Designing a nanobody against an archaeal DNA-binding protein

The target, a DNA-binding protein from Archaea (possibly just one domain of it): MTAAQDDELTRLRQQRLVEMREQMENQAISQMQEEEQAAAELQNKSNLAMAMKTVLSSEARERLARLELSRPELAEQVRQQLADLDKEGRISIPVSDLSLKKILAGLEEKKHNSSIRRI

The starting nanobody, numbered sequentially like the target rather than by an antibody scheme: DVQLVESGGGVVQPGGSLRLSCVASGYTVVLLDMGWYRQAPGKEREKVAHINLFDTTKYADSAKGRFTISRDESKNTVYLQMNSLRPEDTAAYYCRAETFFKRPDYWGQGTLVTVSS

Folding the sequences together gives this model.
């Protein structure tokens, strides 16, 4: 090996060490971010459940709990949007069971139409 | 897709009244956040009235006491009742809708209102 090739190998080795350190650091950051996200999701779910006690009538909460058994993602989205609307002062609370039933019926209808519109 | 069609515009004398209609298709108006906007020649489009899916209404200061927004589920229509019209109310009036999850925005093509003697 020539002196120029030895210098190049030394440079490549140092560059590789820096890349490995950055990769390890990025993995640790990614793991921390995943744990923080999971904790935030659990806290948000708890906060939404507390908010629904004032935003929804008891019958409406039971209806949304029944929806969660079959459609948990939709139930969570509805809870989040109701909480957002309440924070904005854009709804009259408590939301009655009849009002929630209408909202959910319209969302199921929109979901069917959305599937048809993807032609 | 939600489609919005406005009607009811026209020429009216100052102090007169008009009722604008916005007929929605592809979605029920009781699940839409609905608003009326207007744009006078050479001016920016401005919000006039709004009704959310829980029937809470809000009005621009220029419209309070004169305009009333309402909804008719059976006709899938939102109305803007405009009373005590003034020349400065002359504009193209547009209907806007948002769904429960606020996506996407829908606009009508507009209806012209002219208030002149």
């Amino acid at each position: 090996m020539t002196a120029a090739q030895d210098d190049e190998l030394t440079r490549l080795r140092q560059q590789r060490l820096v890349e490995m350190r950055e990769q390890m650091e990025n993995q640790a950051i990614s793991q921390m971010q995943e744990e923080e996200q999971a904790a935030a999701e659990l806290q948000n779910k708890s906060n939404l459940a507390m908010a629904m006690k004032t935003v929804l009538s008891s019958e409406a909460r039971e209806r949304l709990a029944r929806l969660e058994l079959s459609r948990p993602e939709l139930a969570e989205q509805v809870r989040q949007q109701l909480a957002d609307l309440d924070k904005e002062g854009r709804i009259s609370i408590p939301v009655s069971d009849l009002s929630l039933k209408k909202i959910l019926a319209g969302l199921e209808e929109k979901k069917h139409n959305s599937s048809i519109r993807r032609i | 897709d939600v489609q919005l069609v406005e009607s009811g515009g026209g020429v009216v004398q100052p102090g007169g009244s008009l009722r604008l209609s916005c007929v929605a298709s592809g979605y029920t108006v009781v699940l839409l956040d609905m608003g009326w906007y207007r744009q006078a020649p050479g001016k920016e489009r401005e919000k006039v009235a709004h009704i959310n899916l829980f029937d809470t209404t809000k009005y621009a200061d220029s419209a309070k006491g004169r305009f009333t927004i309402s909804r008719d589920e059976s006709k899938n229509t939102v109305y803007l009742q405009m009373n005590s019209l003034r020349p400065e109310d002359t504009a193209a009036y547009y209907c806007r809708a948002e769904t429960f999850f606020k996506r996407p925005d829908y606009w009508g093509q507009g209806t012209l209102v002219t208030v002149s003697s």

Every structure and outcome here reflects how a structure prediction model sees the interface, and none is a laboratory measurement.

1. Q: What does T56->Y, in the binder's CDR2 loop, do to the starting design?

A: Computed binding stays about the same. The model cannot place the nanobody reliably with either the small threonine or the large aromatic tyrosine, so there are no contacts to compare. The starting sequence remains the working design.

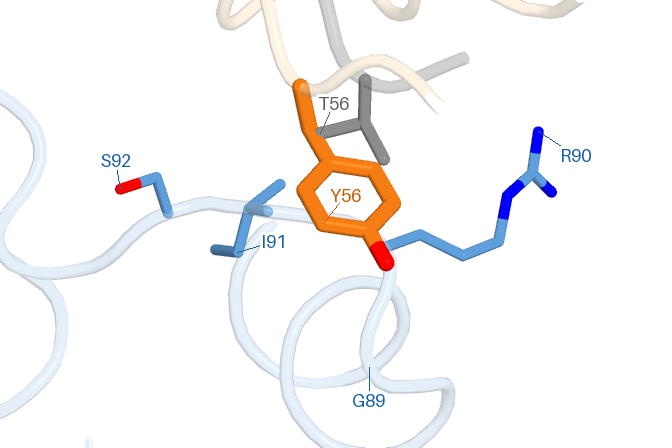
T56->Y near target R90, I91 and S92, with the old side chain in gray, the new one in orange and target residues in blue. These views use one predicted model apiece and draw its polar contacts as dashes; the text follows the consensus of the predictions, so the two can differ.

2. Q: How does F100->I, in CDR3, compare with the working design?

A: It comes out behind in the prediction and is dropped. Isoleucine is still hydrophobic, but it is smaller and branches close to the backbone. Neither version docks convincingly, so contacts cannot explain the difference.

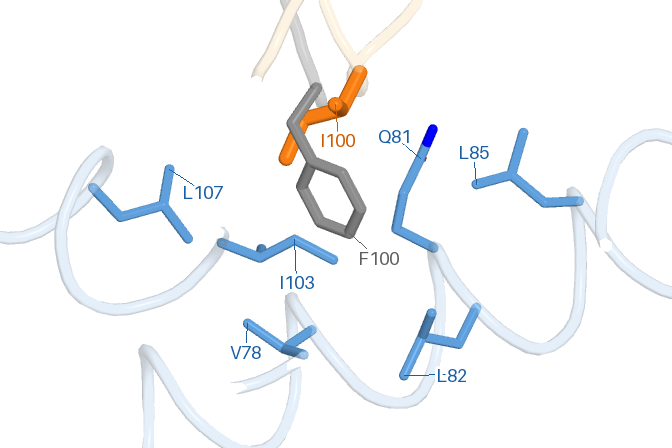
F100->I with target V78, Q81, L82, L85 and I103.

3. Q: What happens with a flexible side chain at the same position, F100->M?

A: This mutant also underperforms in silico, and F100 stays. Its placement is again uncertain. Since both methionine and isoleucine fall short, hydrophobic character alone seems insufficient here.

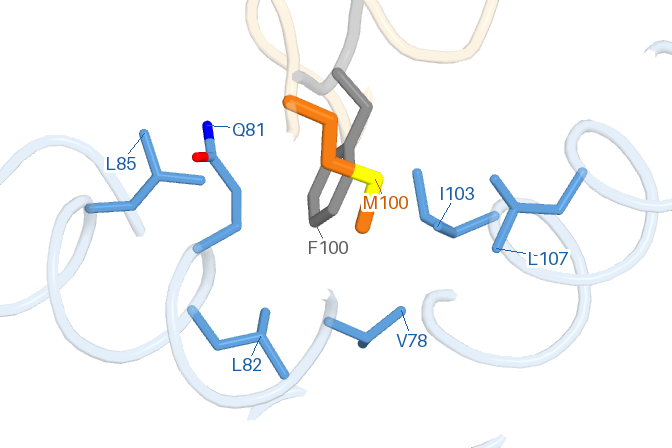
F100->M with target V78, L82, L85, I103 and L107.

4. Q: What is the effect of Y106->K, at the end of the binder's CDR3?

A: The replacement is predicted to be harmful, so tyrosine is retained. An aromatic ring gives way to a flexible, positively charged chain, but without a dependable pose for either version the cause remains open.

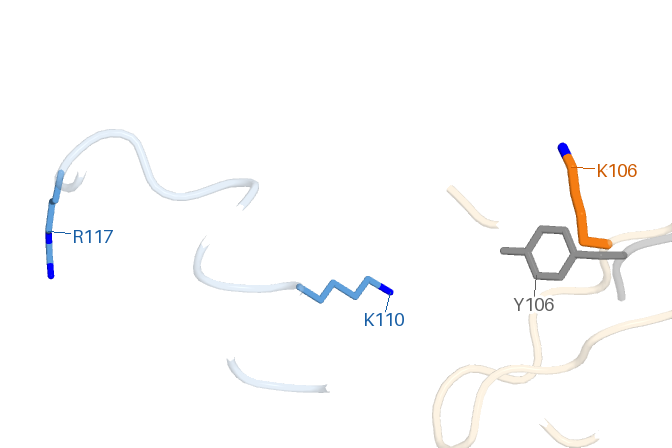
Binder Y106->K with target K110 and R117.

5. Q: How does a different ring in CDR3, F100->H, fare?

A: Computed binding goes down, still with no trustworthy pose. Histidine is flat like phenylalanine but smaller and more polar. Taken with the isoleucine and methionine mutants, this suggests that the position favors a large nonpolar ring. The working design keeps F100.

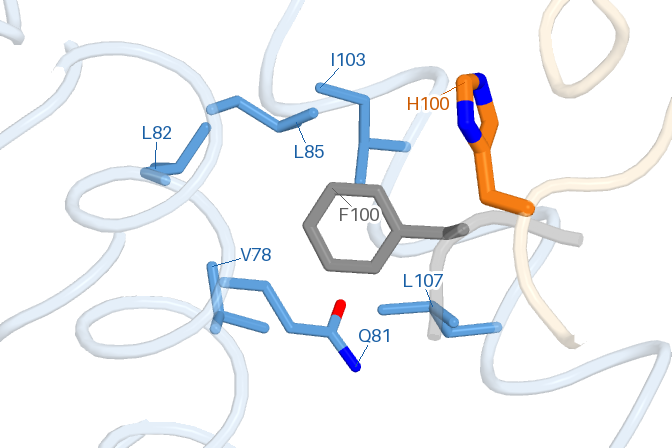
F100->H with target V78, Q81, L82, L85 and I103.

6. Q: What follows from removing a CDR1 side chain with T28->G?

A: The mutant comes out ahead in the prediction and becomes the working design. The model now settles on a pose, in which binder G28 lightly brushes target G106 and K110. So little contact is unlikely to supply the gain directly. Glycine more plausibly lets the loop approach closely, or bend in a way that threonine resists.

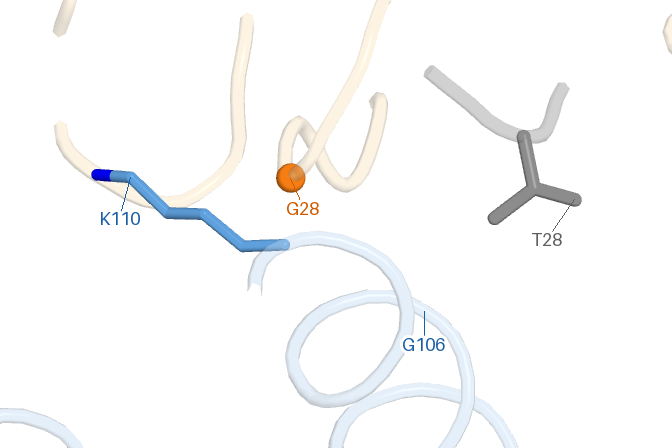
T28->G near target G106 and K110, with the two binders overlaid.

7. Q: With G28 in place, what does the neighboring replacement Y27->K do?

A: It is predicted to be roughly neutral and is not adopted. Binder Y27 only grazes I116 and R118 near the target's C-terminus, and lysine finds no consistent partner. In this design there appears to be little at that position to lose.

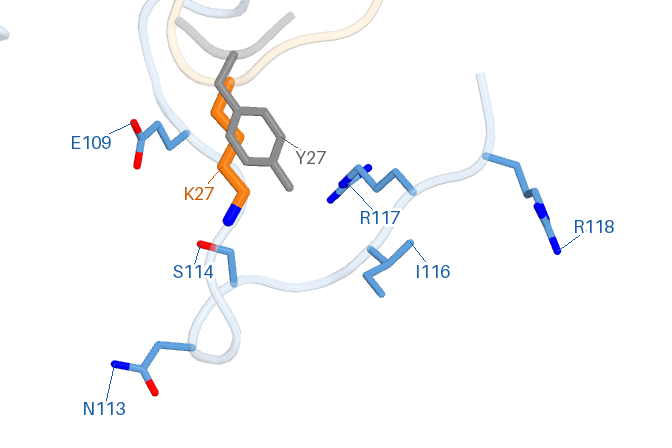
Y27->K with target E109, I116, R117 and R118.

8. Q: How does the prediction respond to K102->H in the binder's CDR3?

A: Computed binding goes down. Binder K102 forms a salt bridge with target E88, whereas the histidine mutant can no longer be placed with confidence. Histidine is shorter and mostly uncharged at neutral pH, so it probably cannot sustain that pairing. Lysine stays.

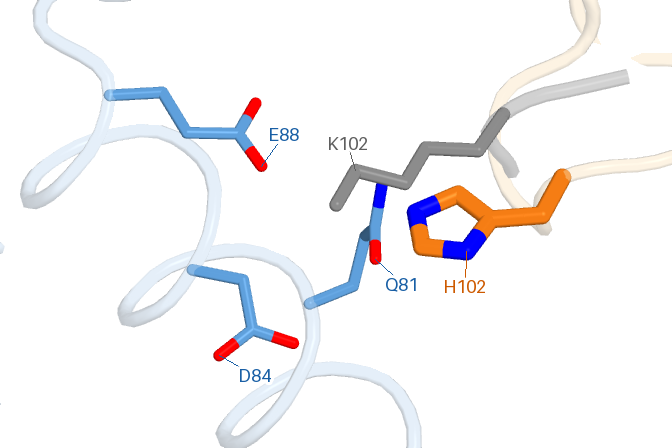
Binder K102->H with target Q81, D84 and E88.

9. Q: What comes of F101->L, one position earlier in CDR3?

A: It is predicted to boost binding greatly and joins the working design. Binder F101 lies against target L74, Q77, V78, Q81 and L107, all in helices, while leucine keeps only Q77 and L107. Elsewhere, binder Y27 gains packing against target K111 and binder K102 forms a salt bridge with target D84, although binder F54 leaves target S99. The smaller hydrophobic side chain may let the surrounding loops seat better. A residue that touches more of the target is not necessarily the better fit.

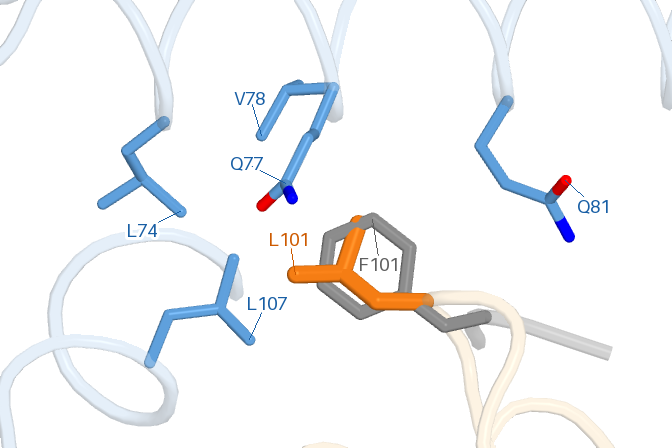
F101->L with target L74, Q77, V78, Q81 and L107.

10. Q: Where does V29->S, in CDR1, stand against the working design?

A: It underperforms in silico, so valine is kept. Binder V29 makes only glancing contact with target G106, and serine makes no lasting contact. Binder Y27 also loses target K111, binder K102 loses its salt bridge to target D84, and binder F54 returns to target S99. These changes reverse those that accompanied L101, suggesting that valine helps shape the loop more than it grips the target.

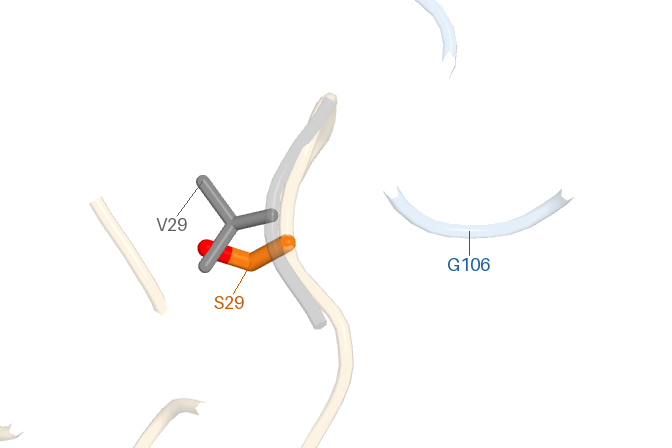
V29->S beside target G106.

11. Q: What does F54->I, in CDR2, do to the design?

A: It is predicted to diminish binding sharply and is discarded. Binder F54 rests on a hydrophobic patch formed by target I91, V95 and I103, while isoleucine merely skims target S92. The nanobody shifts, separating binder Y27 from target K111 and binder K102 from target D84. The ring's reach and broad face probably anchor CDR2 in a way that a short, branched chain cannot.

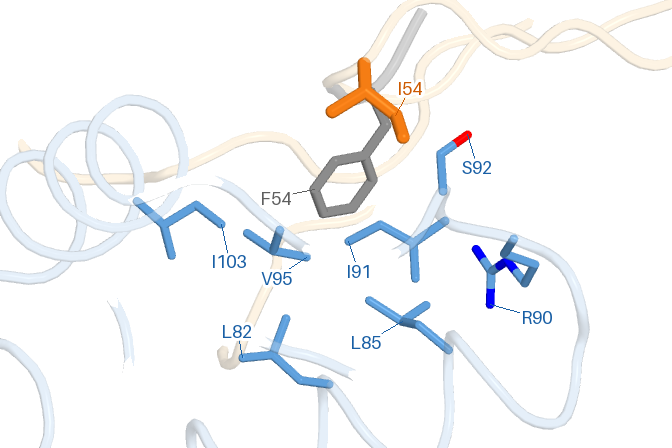
F54->I with target I91, S92, V95 and I103.

12. Q: How does the adjacent CDR2 replacement L53->V turn out?

A: The mutant comes out far behind in the prediction, and L53 stays. Leucine presses against target I103, which valine, one carbon smaller, scarcely reaches. In the altered pose, binder Y27 trades target K110 and K111 for G106, and binder V30 loses target I103. Binder L31 now meets target K102 and binder H50 hydrogen bonds to target R90, but these new contacts evidently do not compensate.

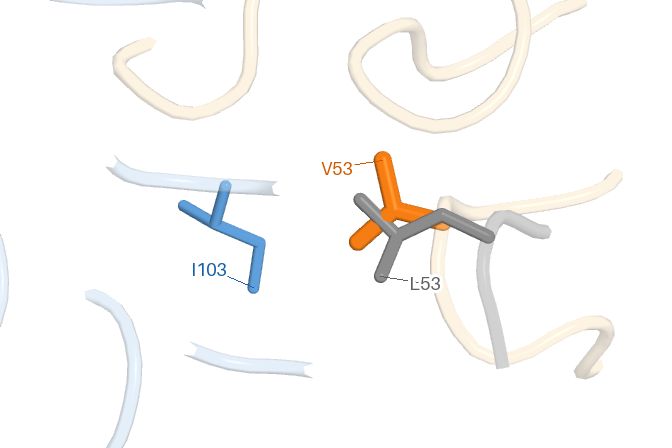
L53->V beside target I103.

13. Q: What is the result of D33->E, in CDR1?

A: Computed binding goes up, and E33 enters the working design. Both aspartate and glutamate form a salt bridge with R90 in a target loop, so the contacts alone do not explain the gain. Glutamate's extra methylene may allow the charges to meet with less strain.

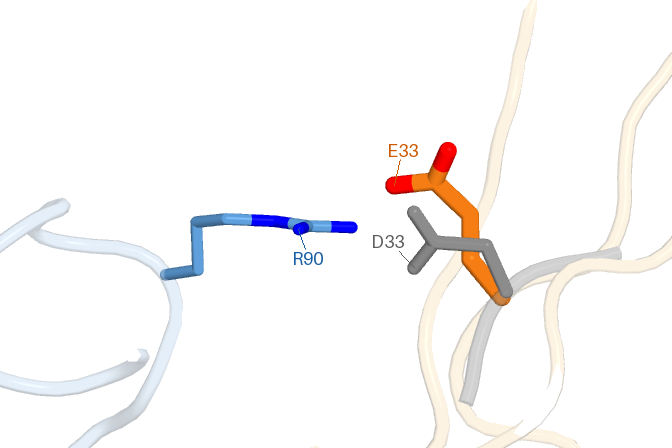
D33->E beside target R90.

14. Q: How does L53->V fare now that the working design carries E33?

A: Once again it underperforms in silico by a wide margin and is set aside. This time valine does pack against target I103, as leucine does, but the pose still moves. Binder Y27 loses target K111, and the backbone hydrogen bond between binder G28 and target E109 disappears. Across both backgrounds, leucine's length and shape seem to let it reach I103 while leaving CDR1 in position.

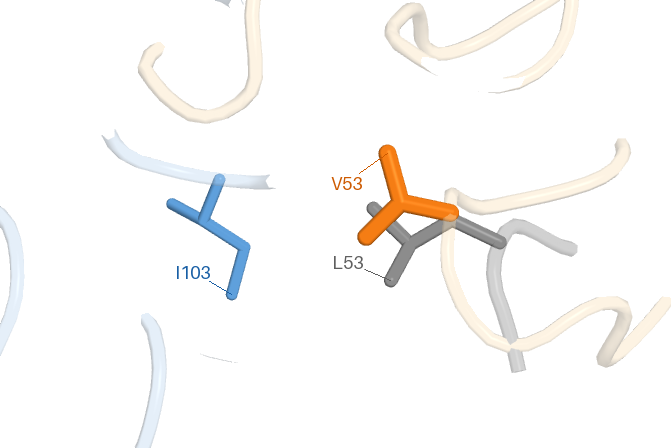
L53->V in the E33 background, beside target I103.

15. Q: What happens when CDR1 receives V30->K?

A: The replacement is predicted to be very harmful, so V30 is retained. Valine nestles against I103, G106 and L107 on a target helix, and with lysine the model finds no reliable arrangement. A long, charged chain is probably costly to bury on that nonpolar surface, and nearby target K102 may repel it.

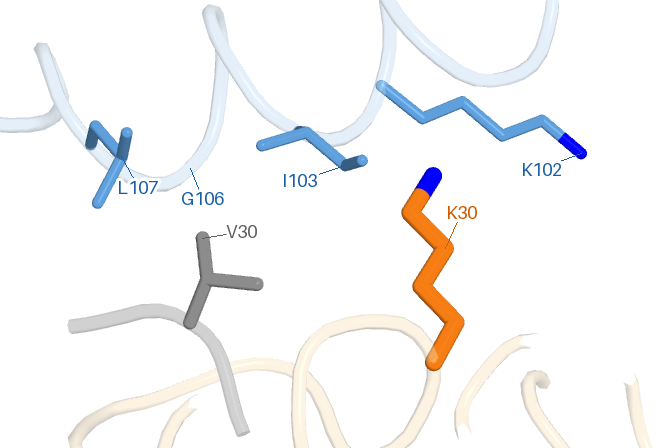
V30->K with target K102, I103, G106 and L107, with the two binders overlaid.

16. Q: How does E98->M, in CDR3, compare with the working design?

A: Computed binding goes down steeply, and glutamate stays. Binder E98 forms a salt bridge with target R90, whereas methionine, similar in length but uncharged, hardly contacts it. The nanobody changes position, and its Y27 comes away from target E109, K110 and K111. The charge pair likely helps orient the whole binder, a job that E33 apparently cannot do alone.

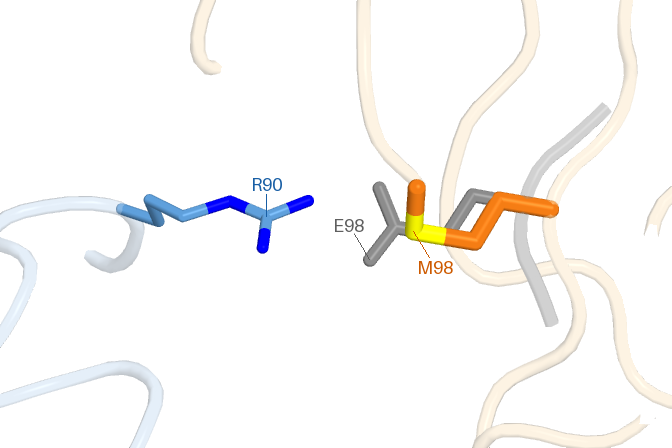
E98->M beside target R90.

The best design overall carries T28->G + D33->E + F101->L. It comes out far ahead of the starting nanobody in the prediction, and its interface is modelled with moderate confidence.

Its sequence: DVQLVESGGGVVQPGGSLRLSCVASGYGVVLLEMGWYRQAPGKEREKVAHINLFDTTKYADSAKGRFTISRDESKNTVYLQMNSLRPEDTAAYYCRAETFLKRPDYWGQGTLVTVSS

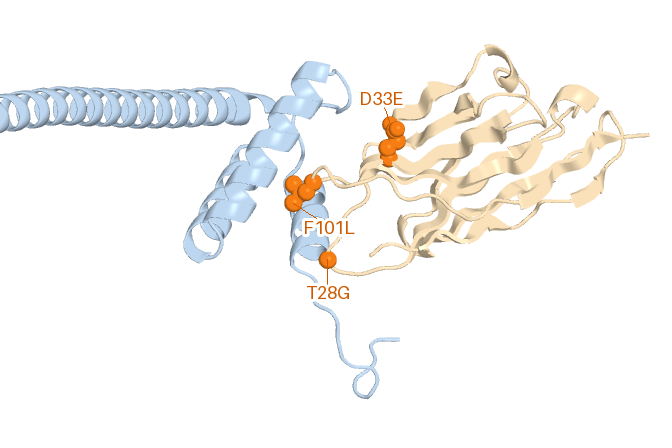
The whole final complex, with the target in pale blue, the binder in pale orange and the side chains that differ from the start as orange spheres.

The predictions favor a binder that covers this target's hydrophobic surface with side chains of well-matched size. In CDR3 that means phenylalanine at 100, which lies against target V78, Q81, L82, L85 and I103 and makes a backbone hydrogen bond to Q81, and the smaller leucine at 101, against target Q77 and L107. In CDR2 it means leucine at 53 on target I103 and phenylalanine at 54 on target I91 and V95. In CDR1, a compact nonpolar valine at 30 fits against target I103, G106 and L107.

Around this core, the predictions favor glutamates at binder positions 33 and 98, both paired with target R90. They also favor glycine at 28, whose backbone bonds to that of target E109, and valine at 29. Binder Y27 ends up along target E109, K110 and K111, though its only replacement, made before those contacts appear, is neutral. Lysine is preferred to histidine at binder position 102, even though its salt bridges are not among the final design's main contacts. Other modelled contacts remain untested: binder L32 with target L85, binder N52 with the backbone of target R90, and a salt bridge from framework E73 to target K102.

The changes to avoid, by these predictions, are shortening binder L53, giving up the phenyl ring at 54 or 100, making 29 polar, placing lysine at 30 or 106, and removing the negative charge at 98.